User: The target is a protein-disulfide reductase DsbD domain-containing protein from Steroidobacter.

Target sequence: MRLRNLLLATVATLISTTAVHANDADTAVKWQWRVEPSAVKPGEDAEIIFSAAIPEGFILYSSDFSAELGPRPAKFSYEARDDIEIKGPIAAVESKRKKDKVFGSEYSYFANRAEFRQKVRVLKSDTTLTGRIDGQTCQEKDGVCLLFKEPFSIRLN

Starting binder: MTITIDIYRVKHKGKKKVGIRIENGDPLELYPDKLSEAIEIAYDIEDETNLPVKIYFSPDDDDDDD

The two are predicted to dock like this:
Amino acid sequence: MRLRNLLLATVATLISTTAVHANDADTAVKWQWRVEPSAVKPGEDAEIIFSAAIPEGFILYSSDFSAELGPRPAKFSYEARDDIEIKGPIAAVESKRKKDKVFGSEYSYFANRAEFRQKVRVLKSDTTLTGRIDGQTCQEKDGVCLLFKEPFSIRLN
Amino acid sequence: MTITIDIYRVKHKGKKKVGIRIENGDPLELYPDKLSEAIEIAYDIEDETNLPVKIYFSPDDDDDDD
Repeated sequence: MRLRNLLLATVATLISTTAVHANDADTAVKWQWRVEPSAVKPGEDAEIIFSAAIPEGFILYSSDFSAELGPRPAKFSYEARDDIEIKGPIAAVESKRKKDKVFGSEYSYFANRAEFRQKVRVLKSDTTLTGRIDGQTCQEKDGVCLLFKEPFSIRLN
Repeated sequence: MTITIDIYRVKHKGKKKVGIRIENGDPLELYPDKLSEAIEIAYDIEDETNLPVKIYFSPDDDDDDD
């Protein structure tokens, strides 16, 4: 994608202003997270629960599908640490499935609220896990999609 | 800051194409052959800039399409 690389360099150089509009603030997914149990001791397992409030009229693409074409799945990335073990993949809780009629591929999504769960093992006291959620929402009616990266910082104990 | 991208159908040099316009002060327009290529450009912009990207898919205007 040589044209693509050339374009990206041009865009990065010329971005000069930040614009914040009311519809951008109203259309953003609002993330929260918690840890169960809340008082995890070293050597114990815990579960991180990520929750998203999704604006009316939008869907959030889930993490539990793959497609060669079409929307990107949500991706949970964690900074590498030696005091926390990530146990298996993120789990999407009760995501809905739908077939993309243009590409024929199946995707998973949420409306209104989303929940994702990550199993971990805590190896030391005073541990904090940092990372990022890469995601995409789309309006069902008006053909507007948002790509976003949501950083998180979660104290485990 | 949010990067705004418009993706739309167009005739370019007599052929049906997909237009993509990226707003960053001086607008840039490209005409890939396929919708999937335009969408991948938008994804790559978000990946390379780490800025939020808002994509507008214009209503299909191929009601006049031959």

Advisor: All structures and binding changes here are computational predictions, not experimental observations.

User: The first design makes I22Y, E40L and Y43E. Binder Ile22 touches target Val11, and Glu40 pairs with target Arg4. Tyr43 packs against the target's Arg72, Gln136 and Leu147, hydrogen-bonding to Gln136. What happens?

Advisor: Predicted binding is weaker, so the start remains the parent sequence. Glu43 forms a salt bridge with target Arg72 but gives up Gln136 and Leu147, the other new residues find no steady partner, and the binder shifts. Any of these losses could contribute.

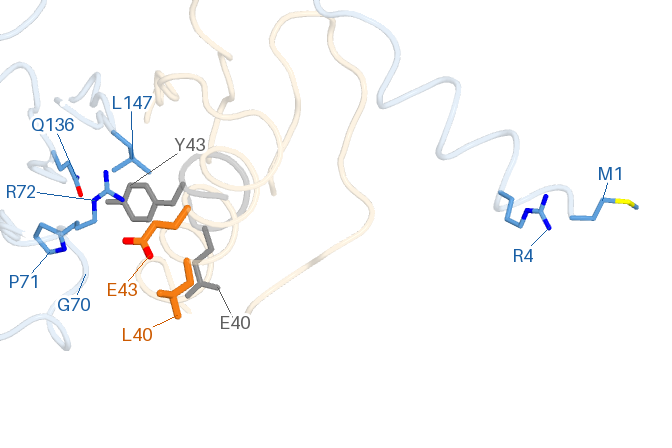
Y43E and E40L near target Arg4, Arg72, Gln136 and Leu147, with old side chains gray, new ones orange and target residues blue. Throughout, dashed lines are the polar contacts of just the one model drawn; a bond that most other predictions lack is treated as absent in the text.

User: What about N24L, E46F and T49V? Binder Asn24 touches target Leu14 and Ile15, Glu46 pairs with target Arg72 and Lys149 and touches Leu147, and Thr49 grazes target Ile15.

Advisor: The modelled interface improves, making this the parent sequence. Phe46 lies against target Leu147, Phe148 and Lys149, both it and Val49 form backbone hydrogen bonds with Lys149, and Leu24 has no lasting contact. A closer fit along that target strand may outweigh the lost salt bridges.

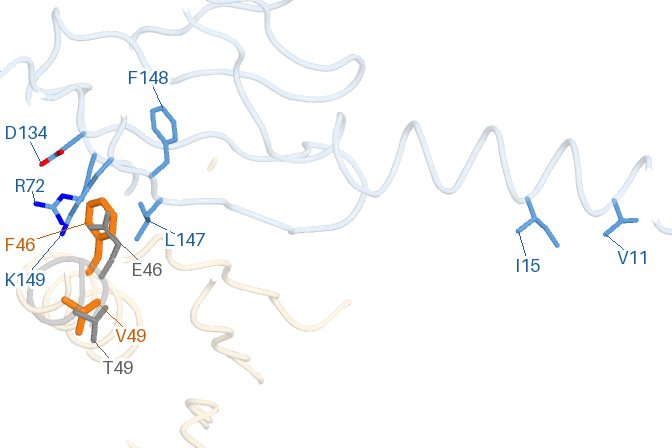
E46F and T49V with target Leu147, Phe148 and Lys149.

User: Next come Y43L and P52V. Binder Tyr43 now hydrogen-bonds to target Gln136 and the Gly70 backbone while packing on Arg72 and Leu147. Pro52 brushes target Leu146 and Leu147.

Advisor: Predicted binding is much weaker, and both swaps are dropped. Leu43 still meets target Arg72 and Leu147 but has no hydroxyl for hydrogen bonding, a plausible cost. Val52 stays peripheral, though losing proline's rigidity could also matter.

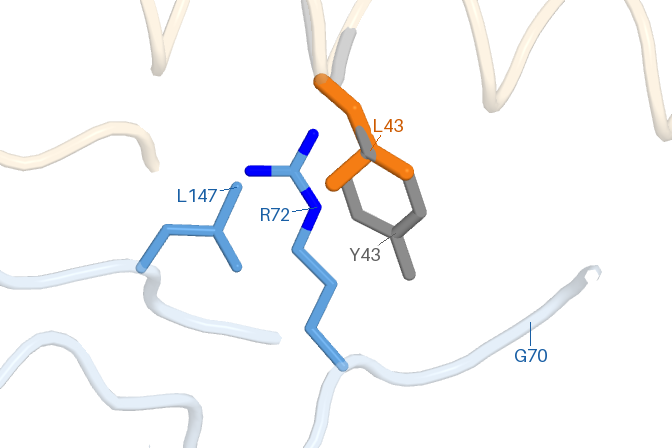
Y43L with target Gly70, Arg72 and Leu147.

User: And V49T with V53P? Binder Val49 has its backbone bond to target Lys149, while Val53 packs on target Leu147 and pairs with its backbone.

Advisor: The modelled interface deteriorates sharply, so the parent sequence stands. The binder moves, Thr49 turns to target Ile15, and Pro53 touches Leu147 without the backbone bond. Proline lacks an amide hydrogen, so it probably disrupts the pairing between binder and target strands.

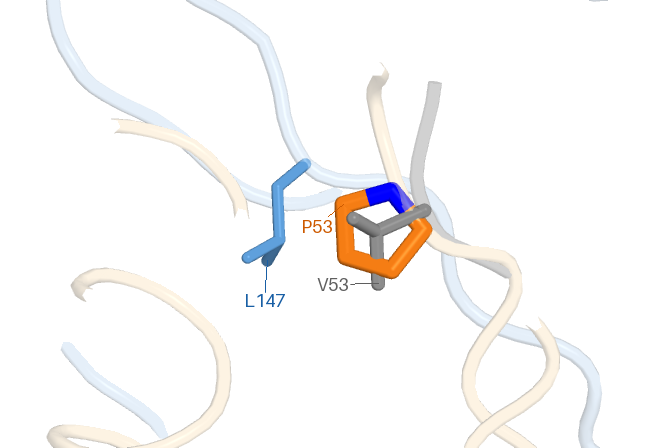
V53P beside target Leu147.

User: How do Y43M, F57L and D65E fare? Binder Tyr43 has the contacts just described, Phe57 pairs with the backbone of target Gly143 and packs on it and Cys145, and Asp65 has no steady partner.

Advisor: The combination is computed to be strongly unfavorable and is discarded. Met43 keeps packing but loses the hydrogen bonds, Leu57 keeps only its backbone bond, and Glu65 stays free. Hydrophobic bulk alone again seems a poor substitute for tyrosine, although position 57 may share the cost.

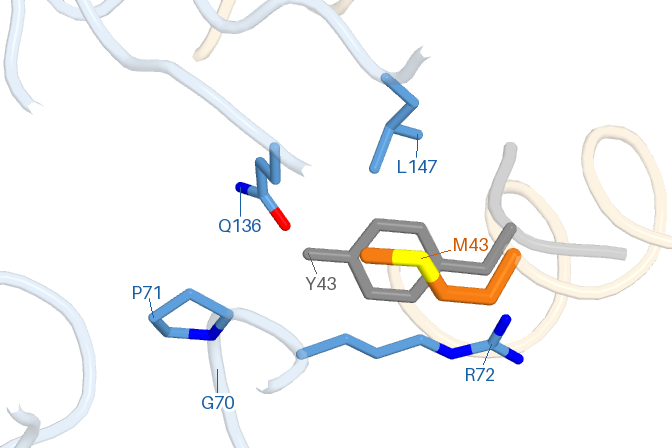
Y43M with target Gly70, Arg72, Gln136 and Leu147.

User: Consider A42F and I55M. Binder Ala42 just reaches target Leu147, and Ile55 pairs backbones with target Cys145.

Advisor: Predicted binding is far weaker, and neither swap is kept. Phe42 packs on target Leu147 and Met55 adds packing on Cys145, but binder Val53 and Phe57 lose their own packing. The new side chains may be crowding out their neighbors.

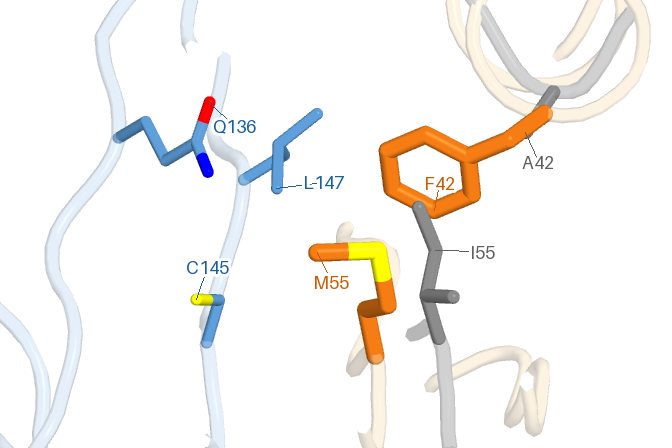
I55M and A42F near target Gln136, Cys145 and Leu147.

User: What of S36H, I55G and D66N? Binder Ser36 touches target Leu69, Ile55 has its Cys145 backbone bond, and Asp66 has no stable contact.

Advisor: The modelled interface deteriorates greatly, leaving the parent sequence in place. His36 meets target Phe103, Gly55 retains the backbone bond, and Asn66 remains unengaged. Glycine may loosen the binder's strand, but the contacts alone don't explain so large a drop.

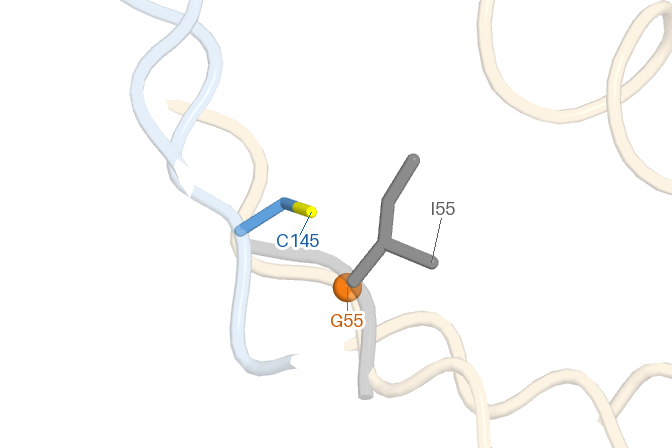
I55G beside target Cys145.

User: Now K54Y and D65F. Binder Lys54 rests on target Val144, and Asp65 has no regular partner.

Advisor: Predicted binding is essentially unchanged, so the parent sequence stays. Tyr54 hydrogen-bonds to target Thr27 and packs on Leu146, while Phe65 adds no steady contact. This looks like an even trade at position 54.

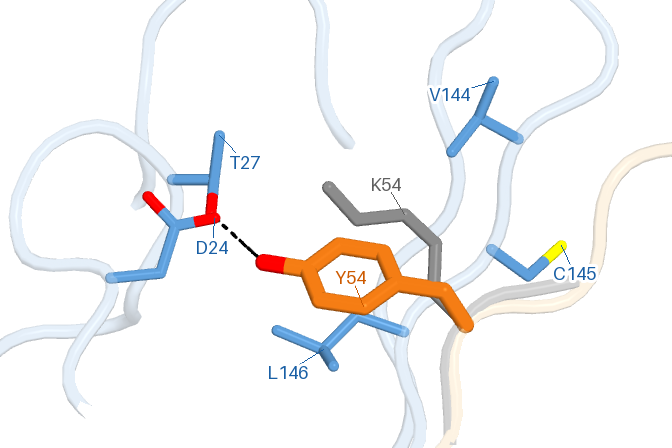
K54Y with target Asp24, Thr27, Val144 and Leu146.

User: Suppose Y43E comes with D63F. Binder Tyr43 contacts target Gly70, Arg72, Gln136 and Leu147, while Asp63 holds nothing steadily.

Advisor: This pair is computed to be unfavorable and is set aside. Glu43 has only a salt bridge with target Arg72. Since Phe63 is also unengaged, the likely cause is that a charge pair cannot replace tyrosine's combined packing and hydrogen bonding.

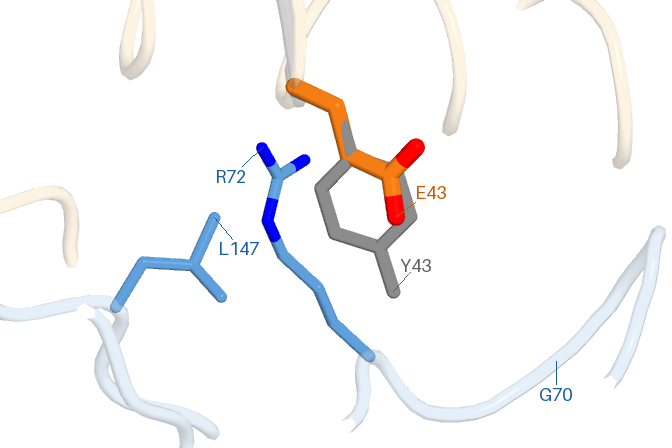
Y43E with target Gly70, Arg72 and Leu147.

User: What about I55W, F57T and D63L? Binder Ile55 and Phe57 pair with target Cys145 and Gly143, Phe57 also packs on both, and Asp63 is free.

Advisor: The modelled interface holds about level, and the parent sequence is retained. Both backbone bonds survive, and Leu63 finds no partner. Trp55 packs on target Cys145 and Leu147, perhaps making up for the packing that Thr57 gives up.

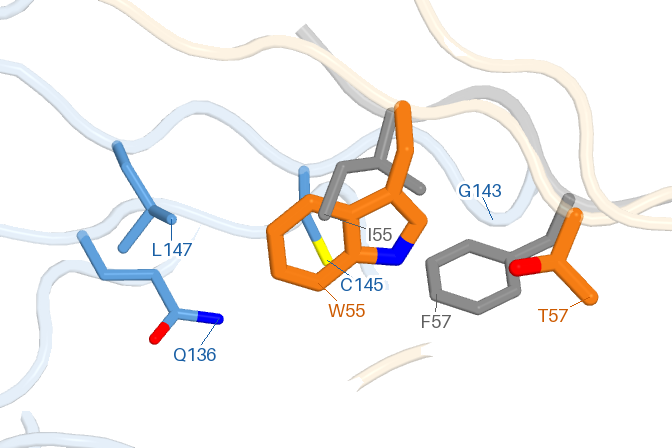
I55W and F57T with target Gly143, Cys145 and Leu147.

User: Next are D47A, V53T and F57W. Binder Asp47 forms a salt bridge with target Arg72, Val53 pairs with and packs on Leu147, and Phe57 sits on Gly143 and Cys145.

Advisor: Predicted binding is much weaker, so none carries forward. Ala47 loses the bridge, though binder Glu40 takes up Arg72. Thr53 keeps only its backbone bond, and Trp57 keeps its bond and the Cys145 packing. A polar threonine beside target Leu147 may be costly, but its effect isn't isolated.

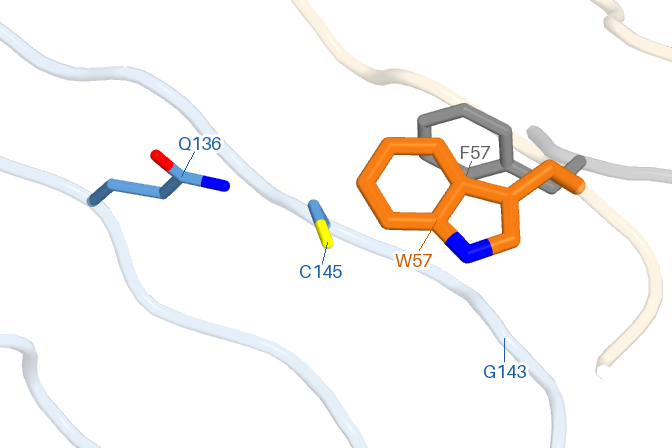
F57W near target Gln136, Gly143 and Cys145.

User: And F46D with F57H? Binder Phe46 covers target Leu147 to Lys149, and Phe57 has its Gly143 and Cys145 contacts.

Advisor: The pair is computed to be roughly neutral and isn't adopted. Asp46 touches target Leu147 and forms a salt bridge with Lys149, while His57 still holds Gly143. The charge pair may offset the lost ring, suggesting position 46 needn't be aromatic.

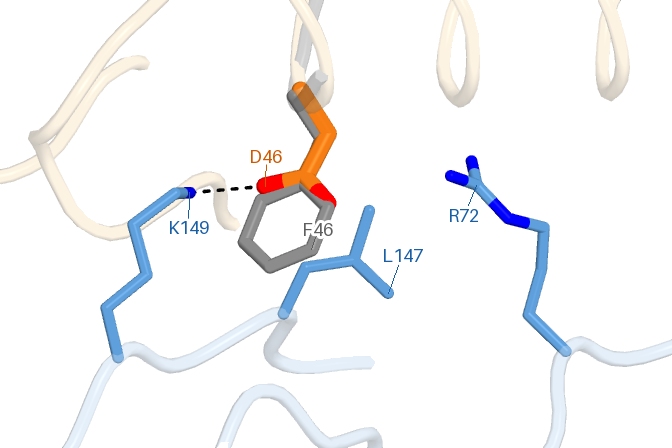
F46D with target Arg72, Leu147 and Lys149.

User: How about T2I, Y56N and D66N? Binder Thr2 skims target Leu146, Tyr56 packs on target Val144, and Asp66 is unengaged.

Advisor: Predicted binding hardly changes, and the parent sequence stays. Ile2 grazes target Ala22 and Leu146, Asn56 grazes Gly143 and Val144, and Asn66 remains free. The ring at position 56 appears dispensable here.

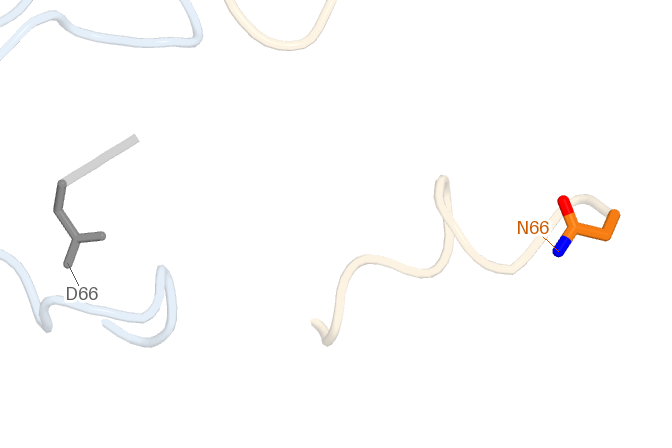
D66N, with no target residue near enough to draw.

User: Now T2I joins F46N. Binder Thr2 lightly touches target Leu146, and Phe46 lies along Leu147 to Lys149, with a backbone bond to Lys149.

Advisor: Predicted binding is stronger, and this becomes the parent sequence. Asn46 packs on target Leu147 and hydrogen-bonds to Lys149, while Ile2 remains marginal. Binder Glu40 engages target Leu69 and Gly70 and takes over Arg72 from Asp47. The smaller residue at 46 may let the binder's helix settle differently.

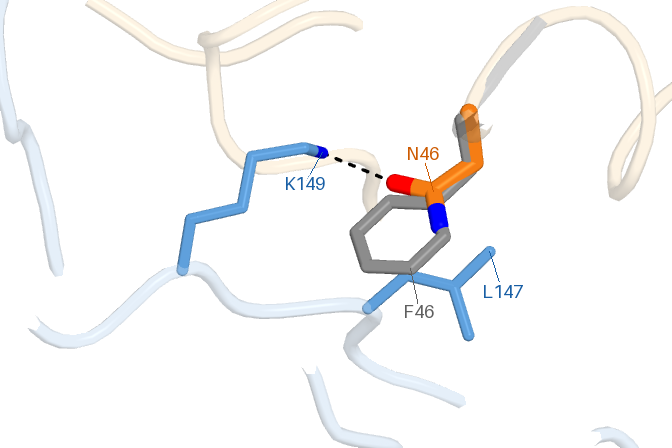
F46N with target Leu147 and Lys149.

User: What do T4L and I45V do? Binder Thr4 has no steady contact, and Ile45 touches target Val11.

Advisor: The modelled interface is about the same, so neither is kept. Leu4 brushes target Val20, and Val45 touches Leu7 and Val11. These contacts near the target's N-terminus seem to count for little.

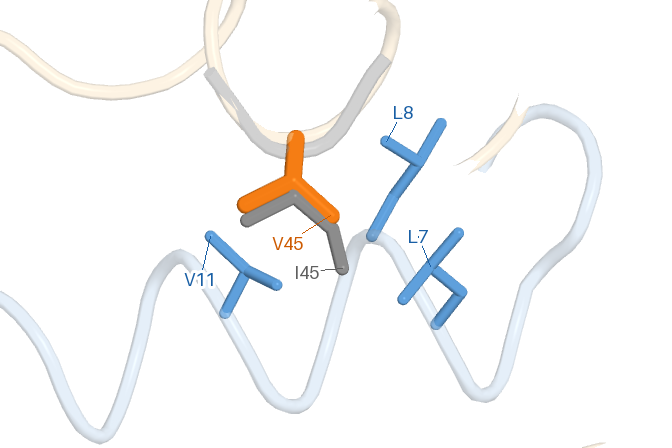
I45V with target Leu7, Leu8 and Val11.

User: Take N46F with Y56V. Binder Asn46 contacts target Leu147 and Lys149, and Tyr56 rests on target Val144.

Advisor: The modelled interface deteriorates, and the parent sequence stands. Phe46 regains its earlier contacts, binder Glu40 loses target Leu69, Gly70 and Arg72, and Val56 only skims Gly143 and Val144. Since Y56N was tolerated earlier, position 46 is the likelier cause.

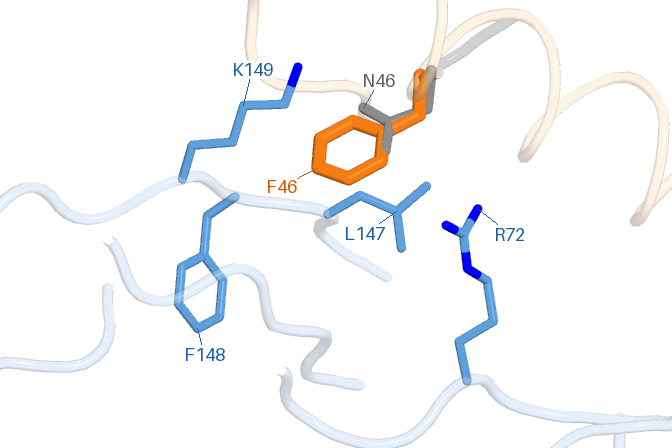
N46F with target Arg72, Leu147, Phe148 and Lys149.

User: And M1S with E40R? Binder Met1 grazes target Thr18 and Val20 to Ala22. Glu40 packs on target Leu69 and Phe103, hydrogen-bonds to the Gly70 backbone and pairs with Arg72.

Advisor: Predicted binding stays level, so the parent sequence is unchanged. Ser1 has no steady contact, and Arg40 keeps only the packing. Binder Asp47 resumes pairing with target Arg72, which may compensate.

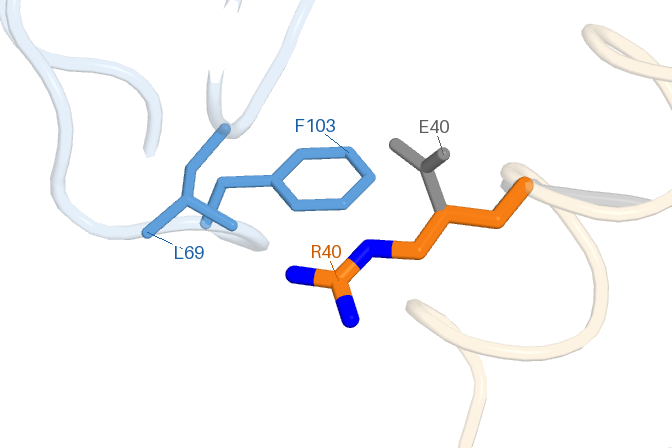
E40R with target Leu69 and Phe103.

User: What about M1S with I45F? Binder Met1 has the same light contacts, and Ile45 touches target Val11.

Advisor: The pair is computed to be favorable and is carried forward. The binder shifts, yet neither Ser1 nor Phe45 holds the target steadily, so their contacts don't explain the gain.

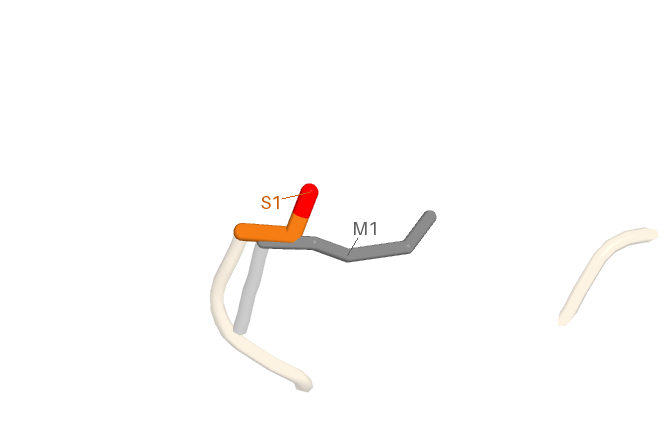
M1S, with no target residue close enough to show.

User: Which design is best overall, and what does this target want?

Advisor: That last design, carrying M1S, T2I, N24L, I45F, E46N and T49V, has a confidently modelled interface and far stronger predicted binding than the start.

Final binder: SIITIDIYRVKHKGKKKVGIRIELGDPLELYPDKLSEAIEIAYDFNDEVNLPVKIYFSPDDDDDDD

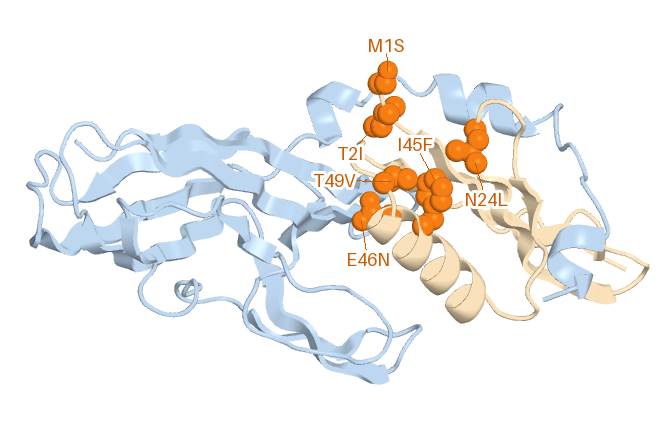
The final complex, with the target pale blue, the binder pale orange and changed side chains as orange spheres.

The predictions favor a binder strand whose positions 53, 55 and 57 pair backbones with target Leu147, Cys145 and Gly143. Valine suits 53 and isoleucine suits 55, while side chains at 54, 56 and 57 have some latitude.

On the binder's helix, they favor Tyr43, with its ring against target Arg72 and Leu147 and a hydrogen bond to Gln136. They also favor a small polar residue, best asparagine, at 46 beside target Lys149. In the final model, binder Glu40 and Asp44 pair with target Arg72, though the charge at 40 seems replaceable. Binder positions 35, 36, 39 and 40 cover target Val102 and Phe103.

Every design replacing Tyr43 is computed to be unfavorable. Proline or threonine at 53, glycine or methionine at 55, and phenylalanine at 42 also look worth avoiding, although each was tried only alongside other swaps.